The antibody Fv considered here covers a strongly charged surface on 4-hydroxy-tetrahydrodipicolinate reductase from Frankliniella fusca, where glutamates and lysines from helices, strands and loops lie beside a small nonpolar patch. All structures and outcomes are computed rather than measured, each effect coming from a comparison of predicted interfaces.

Target sequence: MVQQQERCRRAGCRLALMAVFEEFNKKGEIIPYIKAKEISVGDVFVPIVIGKCMTKFGERLYADVNIEEVKKRLVLPKRYSDFPEGNVLMLNREIERNCPPKIKAVARCGEGFRWEMKQHGEEFDAAAAKDI

Starting design: VH: DVQLQESGPSLVKPSQTLSLTCSVTGDTITSRYWSWIRKFPGNRLEYMGYVLRNGSTDYNPSLKSRISITRDTSKNQYYLDLNSVTTEDTATYYCANQATSYWGQGTLVTVSA VL: DIVLTQSPATLSVTPGNSVSLSCRASQSIGTNLHWYQQKSHESPRLLIKAASTRASGIPSRFSGSGSGTDFTLSINSVETEDFGMYFCQQALDDIRTFGGGTKLEIK

Modelled complex:
């Protein structure tokens, strides 16, 4: 009885260890990247997870999405890389609640795109609805 | 429900262009990526290439100089052109979505003098 | 390029028995592997996607497992309708590649 209660009181250590297990379990996953040719102005994606990853060009914000029945990683341009970690956590909680945001490629910008994000249930502009 | 059907000649002479049509029903051709796949005698499958929603294409490098995939959105069809065929191009040709979750029935094309 | 090697080439089984089919990738593909069934004179049918997820309408006697380079399709209590060719396909690259197939035949 007492030993079980003492183990529960160490919840902070368990939470840190759970994060270690989660990191280990993700190491076998390979998610292909979306290529720029797969994206057109007006395309809307629904993230299944949002995160940050280190690339050869530095840290980047990403969204994993389903495209053509395959999970692929959409890496966002550098200008979005300072998106706060607290906001990333908040968006992932909304995804876990089955209320994912939407992101839309609204214009070309260099060899990439400018993106807009709206919360679950919000509509993009009328022109955006046509692009879907 | 998405359905695909191949059509075209069953016999093509060497050095000619093999041309096939895929008719798509149950979905708009611009809403998915669409592919061509072939099965050789002896049961070897080869993914030939696909067209993206915006009309750009991706081809198997082994076919890149000979293959063309195009579409006609008004007819809801997409096409395979394979140039300069030889008897080694004899196969059953399938149309499918890029994810290969929907397949046509397949059409046998024989390349013979 | 990713090469998929299927074994055995032919597998003879009495209906009611269980079998396992192997697919080995030349490099790690994570879980980006699909399994297809093709019966005589039919189109390929998707059985398993992403190594382990049954496609819609596929009987529960079919299951897939593995990740990385080694993958297995299991068929519990083979039925007469299950005989035919089985192919694995890697889906890591957008230009897919297929294994050479395993023929499942009656013993």
């Amino acid at each position: 009885m007492v030993q079980q209660q003492e183990r529960c009181r160490r919840a902070g250590c368990r939470l840190a260890l759970m994060a270690v297990f989660e990191e280990f379990n993700k190491k076998g996953e390979i998610i292909p990247y979306i290529k720029a040719k797969e994206i057109s102005v007006g395309d809307v994606f629904v993230p299944i997870v949002i995160g940050k990853c280190m690339t050869k060009f530095g840290e980047r914000l990403y969204a994993d999405v389903n495209i053509e029945e395959v999970k692929k990683r959409l890496v966002l341009p550098k200008r979005y890389s300072d998106f706060p970690e607290g906001n990333v956590l908040m968006l992932n909680r909304e995804i876990e609640r089955n209320c994912p945001p939407k992101i839309k490629a609204v214009a070309r910008c260099g060899e990439g795109f400018r993106w807009e994000m709206k919360q679950h249930g919000e509509e993009f502009d009328a022109a955006a609805a046509k692009d879907i | 429900d998405v359905q695909l059907q191949e059509s075209g000649p069953s016999l093509v002479k060497p050095s000619q262009t093999l041309s096939l049509t895929c008719s798509v029903t149950g979905d708009t051709i611009t809403s998915r990526y669409w592919s061509w796949i072939r099965k050789f005698p002896g049961n070897r499958l080869e993914y030939m290439g696909y067209v993206l929603r915006n009309g750009s294409t991706d081809y198997n490098p082994s076919l890149k100089s000979r293959i063309s995939i195009t579409r006609d959105t008004s007819k809801n069809q997409y096409y395979l052109d394979l140039n300069s065929v030889t008897t080694e191009d004899t196969a059953t040709y399938y149309c499918a979505n890029q994810a290969t979750s929907y397949w046509g029935q397949g059409t046998l094309v024989t390349v013979s003098a | 390029d990713i090469v998929l090697t299927q074994s055995p080439a032919t597998l003879s089984v009495t209906p009611g028995n269980s079998v396992s089919l192997s697919c080995r990738a030349s490099q790690s593909i994570g879980t980006n592997l699909h399994w297809y069934q093709q019966k005589s004179h039919e189109s390929p049918r998707l059985l398993i996607k992403a190594a382990s997820t049954r496609a819609s309408g596929i009987p529960s006697r079919f299951s897939g497992s593995g990740s990385g380079t080694d993958f297995t399709l299991s068929i519990n209590s083979v039925e007469t309708e299950d005989f035919g060719m089985y192919f694995c396909q890697q889906a890591l690259d957008d230009i897919r590649t297929f294994g050479g197939g395993t023929k499942l035949e009656i013993k």

Numbering runs sequentially along each chain rather than by an antibody scheme. Binder residues are marked VH or VL, and unmarked residues belong to the target. At the start, VH Tyr33 lies against Glu38, Ile67 and Glu68, hydrogen bonding with both glutamates. Salt bridges join VH Arg32 to Glu69, VH Arg53 to Asp43, VH Asp58 to Lys35, and VL Asp94 to Lys35 and Lys72, while VL Leu92 covers Ile30 and Pro32.

The first candidate, VH p.Tyr33Arg/p.Leu52Phe/p.Ser56Gly, comes out about level with the starting design in the prediction and is not kept. VH Arg33 forms salt bridges with Glu38 and Glu68, but gives up the tyrosine's contact with Ile67 and approaches the positive Lys72. VH Phe52 rests on Lys37 and Glu38 as the leucine did. With the Asp43 salt bridge also lost, gains and losses may cancel.

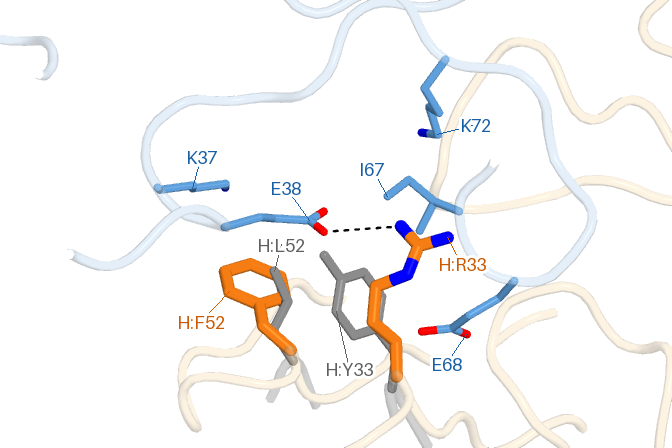
VH p.Tyr33Arg/p.Leu52Phe, with old side chains in gray, new ones in orange, and target Lys37, Glu38, Ile67, Glu68 and Lys72 in blue. Only one of the repeated predictions is pictured each time, with dashes for its possible hydrogen bonds; some don't hold up in repeat predictions, and the text doesn't count them.

Combining VH p.Ser56Thr with VL p.Asp94Glu/p.Arg96Tyr is predicted to weaken binding greatly. The complex cannot be placed reliably, so the new contacts are unknown. Glutamate keeps the charge of VL Asp94, but its extra length may suit Lys35 and Lys72 less well. Replacing VL Arg96, which only grazes Val70, could also contribute.

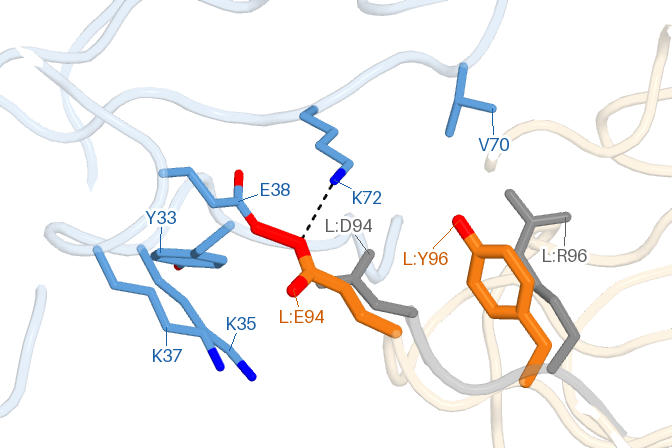
VL p.Asp94Glu/p.Arg96Tyr with target Lys35, Glu38, Val70 and Lys72.

A candidate carrying VH p.Arg32Gln/p.Asn54Gly and VL p.Ser28Gly is far less likely to bind, by the model, and has no dependable structure. Glutamine lacks the charge that pairs VH Arg32 with Glu69, and glycine lacks the amide with which VH Asn54 hydrogen bonds to Ser40 and the Lys37 backbone. Either loss could matter.

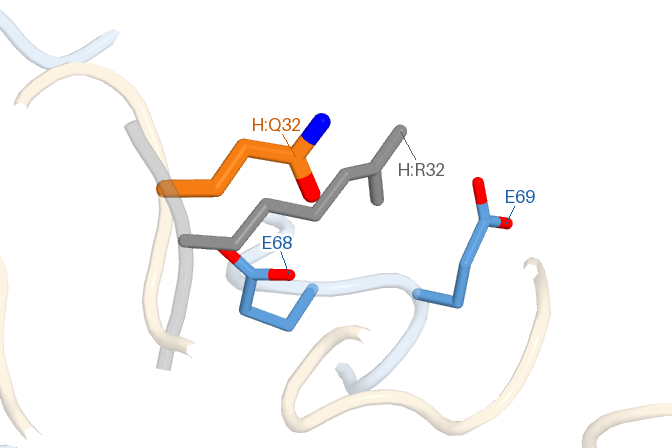
VH p.Arg32Gln with target Glu68 and Glu69.

VH p.Tyr33His/p.Ser56Ala together with VL p.Leu92Ile comes out far behind in the prediction. Its docking is uncertain, but the smaller histidine may fail to span Glu38, Ile67 and Glu68, and a β-branched isoleucine may fit Ile30 and Pro32 differently from leucine.

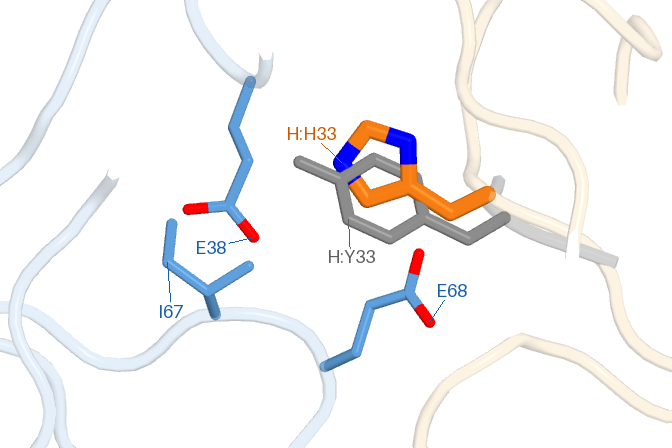
VH p.Tyr33His with target Glu38, Ile67 and Glu68.

Pairing VH p.Tyr33Lys with VL p.Arg96Ile is predicted to diminish binding. The lysine forms a salt bridge with Glu38 but reproduces none of the ring's packing, and VL Ile96 makes no lasting contact. The Fv shifts, and Glu69 exchanges VH Arg32 for VL Lys49 as its partner. Complementary charge alone seems a poor substitute for the tyrosine's broad contact.

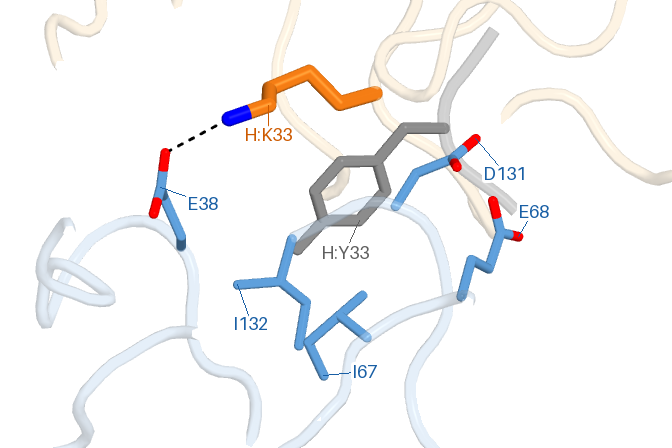
VH p.Tyr33Lys with target Glu38, Ile67 and Glu68.

VH p.Ile29Val/p.Ser56Lys is predicted to strengthen binding and becomes the best design so far. Where serine only brushed Lys37, VH Lys56 lies against it, plausibly through its long aliphatic stem, despite the like charge of nearby Arg108. VH Val29 stays off the target, although an indirect effect on its loop is possible. Elsewhere, VH Asn97 gains a hydrogen bond to Glu69 and VH Arg53 loses its salt bridge.

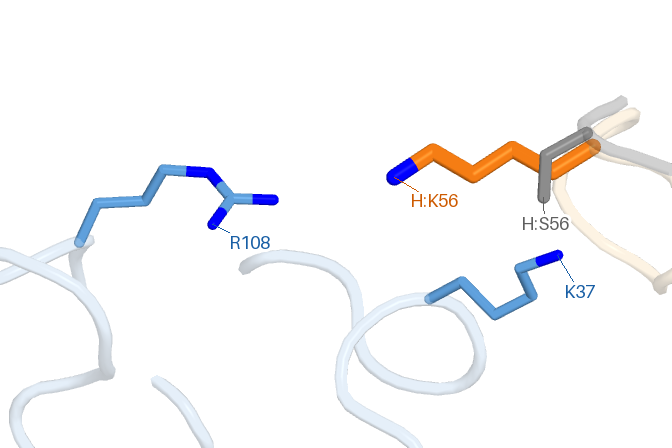
VH p.Ser56Lys with target Lys37 and Arg108.

On this new background, VH p.Leu52Asp with VL p.Asn32Tyr/p.Asp94Gln falls far behind in the prediction. No trustworthy arrangement emerges. Judging from the earlier contacts, VH Asp52 would put a negative charge beside Glu38, VL Gln94 would forfeit the salt bridges to Lys35 and Lys72, and VL Tyr32 might lose the hydrogen bond to the Ile30 backbone.

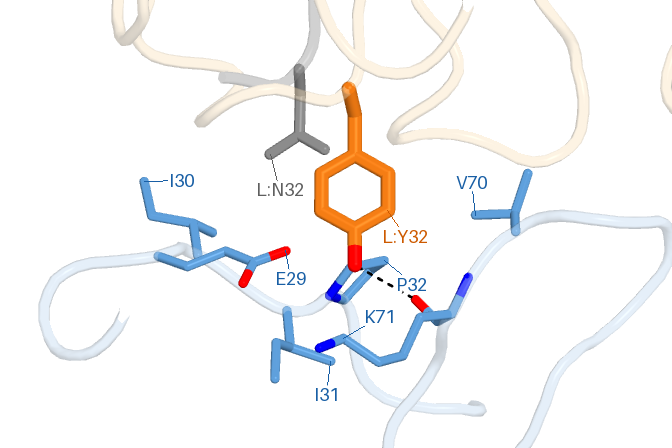
VL p.Asn32Tyr with target Ile30, Ile31, Pro32, Val70 and Lys71.

With VH p.Tyr50Met and VL p.Gly30Ser/p.Asp94Asn, the Fv is less likely to bind, by the model. VL Ser30 gains a hydrogen bond to the Ile30 backbone, while VH Met50 loses the tyrosine's faint contact with Lys35. VL Asn94 avoids the like charge of Glu38 and hydrogen bonds to it and to Lys72, but the lost salt bridges may be worth more. VH Asn97 and VH Ala99 also let go of Glu69.

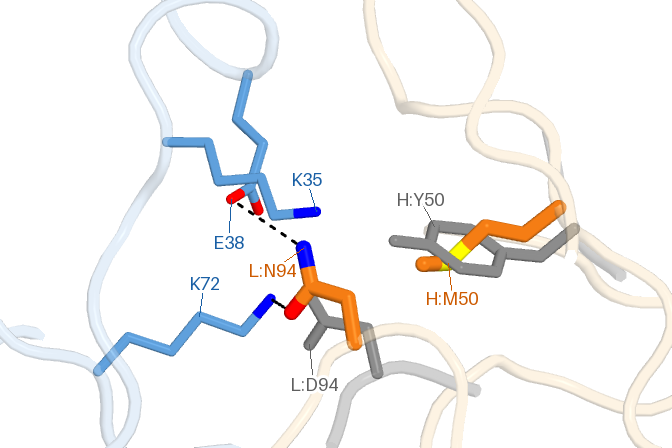
VL p.Asp94Asn and VH p.Tyr50Met with target Lys35, Glu38 and Lys72.

VH p.Arg32Val with VL p.Asn32Asp is predicted to diminish binding sharply, leaving the geometry unresolved. Valine cannot form the salt bridge to Glu69, and aspartate cannot donate a hydrogen bond as asparagine may to the Ile30 backbone. Both also make the binder more negative, which probably suits this glutamate-rich site poorly.

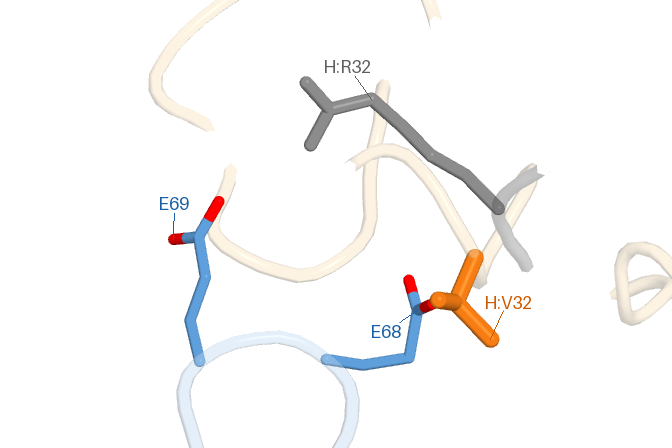
VH p.Arg32Val, overlaid on the earlier design's pose, with target Glu68 and Glu69.

The prediction puts VH p.Asn54Gln/p.Ser101Tyr far behind the best design so far. Without a reliable complex, the explanation is tentative: both mutations enlarge short hydrogen-bonding side chains. Glutamine may overshoot Ser40 and the Lys37 backbone, and tyrosine may not fit where VH Ser101 meets Glu69.

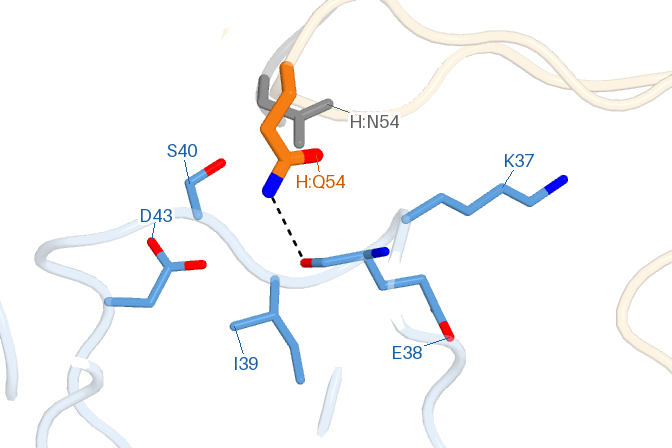
VH p.Asn54Gln with target Lys37, Glu38, Ile39, Ser40 and Asp43.

VH p.Leu52Asn/p.Asn54Asp makes the Fv much less likely to bind, by the model, and its position on the target is unclear. Size changes little here, which points to chemistry. VH Asn52 replaces nonpolar packing against Lys37 and Glu38 with a polar group, and VH Asp54 would exchange a hydrogen-bond donor for a negative charge near Glu38.

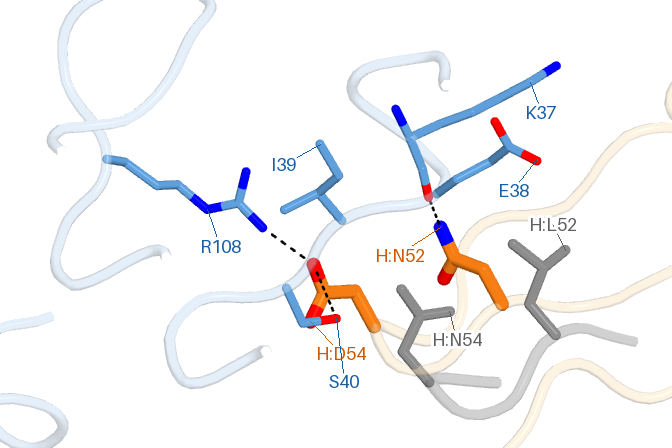
VH p.Leu52Asn/p.Asn54Asp with target Lys37, Glu38, Ser40 and Arg108.

VH p.Leu52Ala/p.Asn97Leu/p.Gln98Lys is predicted to boost binding, and all three mutations are carried forward. VH Ala52 keeps contact with Glu38 but not Lys37, VH Leu97 gives up the hydrogen bond to Glu69, and VH Lys98 settles against Glu68, which glutamine hardly reached. The Fv shifts: VH Arg32 moves its salt bridge from Glu69 to Glu68, VH Tyr50 hydrogen bonds to Glu38, and VH Lys56 moves clear of Arg108. The benefit may lie in this reseating and the positive charge around Glu68, though no single mutation can be credited.

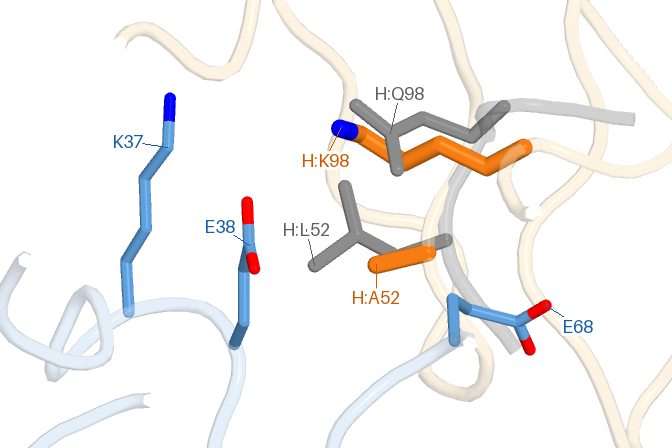
VH p.Leu52Ala/p.Gln98Lys with target Lys37, Glu38 and Glu68.

Adding VH p.Thr28Ser/p.Ala99Gly/p.Thr100Gly gives a candidate that comes out ahead in the prediction and becomes the best design so far. VH Gly99 loses the alanine's backbone hydrogen bond to Glu68 and most of its packing on Glu68 and Glu69, while VH positions 28 and 100 have no stable contact before or after. However, VL His34 and VL Lys49 now press against Glu69. A smaller, more flexible CDR-H3 may let VL approach this glutamate.

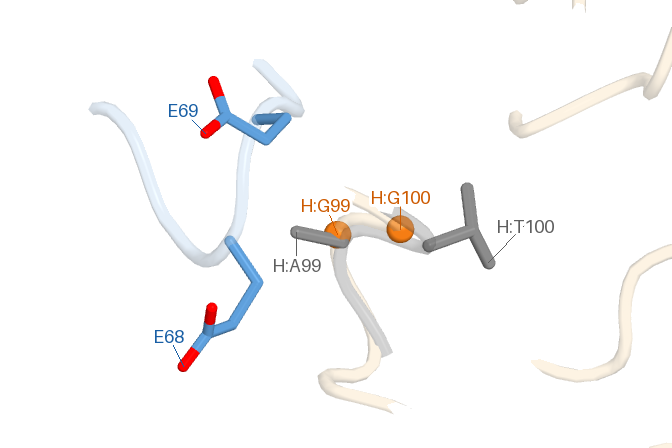
VH p.Ala99Gly/p.Thr100Gly with target Glu68 and Glu69.

Binding is predicted to weaken with VL p.Asn32Tyr/p.Asp94Glu/p.Arg96Val. VL Tyr32 trades the hydrogen bond to the Ile30 backbone for one to the Lys71 backbone and spreads over Ile31, Pro32, Val70 and Lys71. VL Glu94 keeps the salt bridge with Lys72 but loses that with Lys35, and remains near Glu38. VL Val96 no longer reaches Val70, and VH Thr57 loses its backbone hydrogen bond to Lys37. The added packing apparently does not repay these losses.

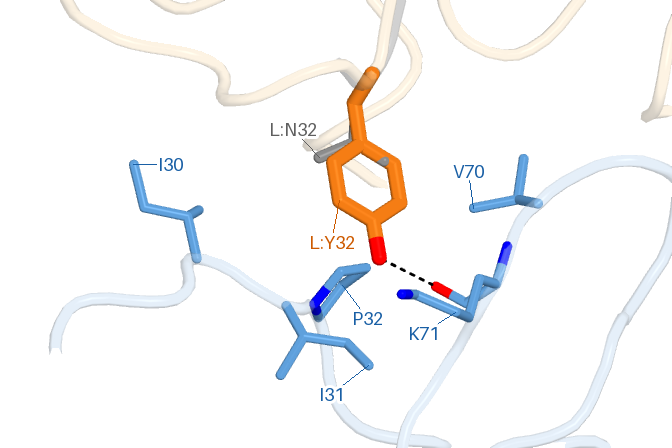
VL p.Asn32Tyr with target Ile30, Ile31, Pro32, Val70 and Lys71.

VH p.Lys56Met/p.Leu97Phe/p.Gly99Phe is predicted to weaken binding severely. VH Met56 lies against Lys37, VH Phe97 finds no stable partner, and VH Phe99 makes broad contact with Ile67, Glu68, Val70 and Lys72. Meanwhile, VH Lys98 loses its packing on Glu68, as do VL His34 and VL Lys49 on Glu69. Aromatic bulk in CDR-H3 seems to displace partners better suited to these glutamates.

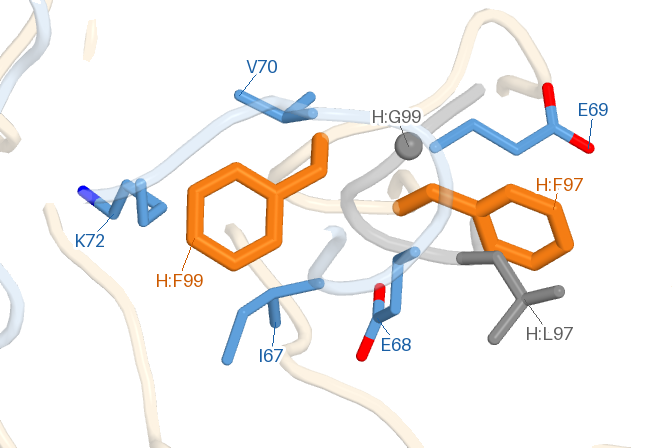
VH p.Leu97Phe/p.Gly99Phe with target Ile67, Glu68, Glu69, Val70 and Lys72.

The candidate VH p.Tyr33Lys/p.Asn54Asp/p.Ser101Thr is far less likely to bind, by the model, and yields no credible complex. VH Ser101 now only skims Glu69, so the likelier causes are the loss of the tyrosine ring and the arrival of a carboxylate where VH Asn54 hydrogen bonds to the backbone of Lys37 and Glu38.

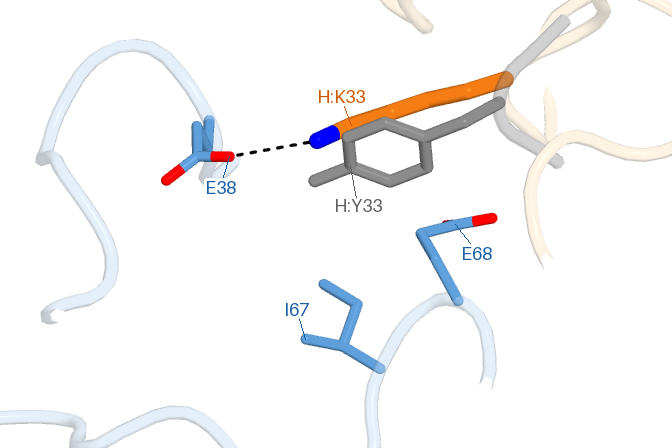
VH p.Tyr33Lys with target Glu38, Ile67 and Glu68.

The best design overall carries VH p.Thr28Ser/p.Ile29Val/p.Leu52Ala/p.Ser56Lys/p.Asn97Leu/p.Gln98Lys/p.Ala99Gly/p.Thr100Gly with an unchanged VL. It comes out far ahead of the starting design in the prediction, and its interface is modelled with confidence.

Final design: VH: DVQLQESGPSLVKPSQTLSLTCSVTGDSVTSRYWSWIRKFPGNRLEYMGYVARNGKTDYNPSLKSRISITRDTSKNQYYLDLNSVTTEDTATYYCALKGGSYWGQGTLVTVSA VL: DIVLTQSPATLSVTPGNSVSLSCRASQSIGTNLHWYQQKSHESPRLLIKAASTRASGIPSRFSGSGSGTDFTLSINSVETEDFGMYFCQQALDDIRTFGGGTKLEIK

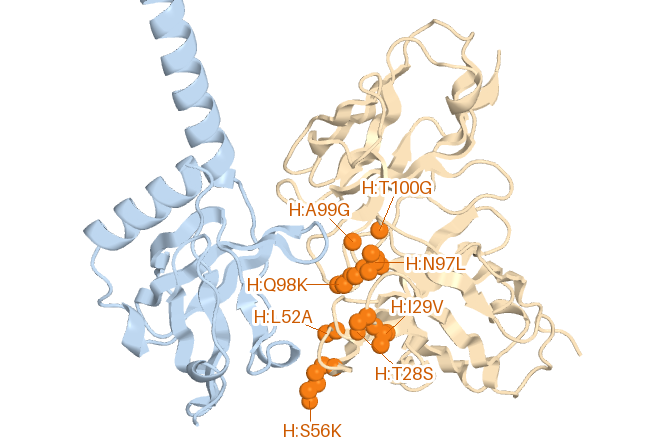
The whole final complex, with the target in pale blue, the binder in pale orange and side chains that differ from the start as orange spheres.

The predictions favor a binder that surrounds Glu38, Glu68 and Glu69 with hydrogen-bond donors and positive charge. Tyrosines at VH positions 33 and 50 both pack against and hydrogen bond to Glu38, VH Arg32 and VH Lys98 engage Glu68, and VL His34 and VL Lys49 meet Glu69. Alongside, the short amide of VH Asn54 bonds to Ser40 and the neighboring backbone, VH Thr57 holds Lys37, and VH Arg53 again pairs with Asp43. The target's Lys35 and Lys72 are best matched by the short acid VL Asp94, and the Ile30 and Pro32 patch by nonpolar VL Leu92 and the amide of VL Asn32. Small residues appear to suit VH positions 52, 99 and 100, and lysine VH position 56.

Because mutations always come in groups, the cautions are inferences. The predictions disfavor candidates that remove the charge of VH Arg32, replace VH Asn54, VL Asn32, VL Asp94 or VL Arg96, put aspartate or asparagine at VH position 52, or exchange VH Tyr33 for histidine or lysine, while the candidate with arginine there only draws level. They also disfavor added aromatic bulk in CDR-H3, where room for the partners of Glu68 and Glu69 seems to count for more than extra packing.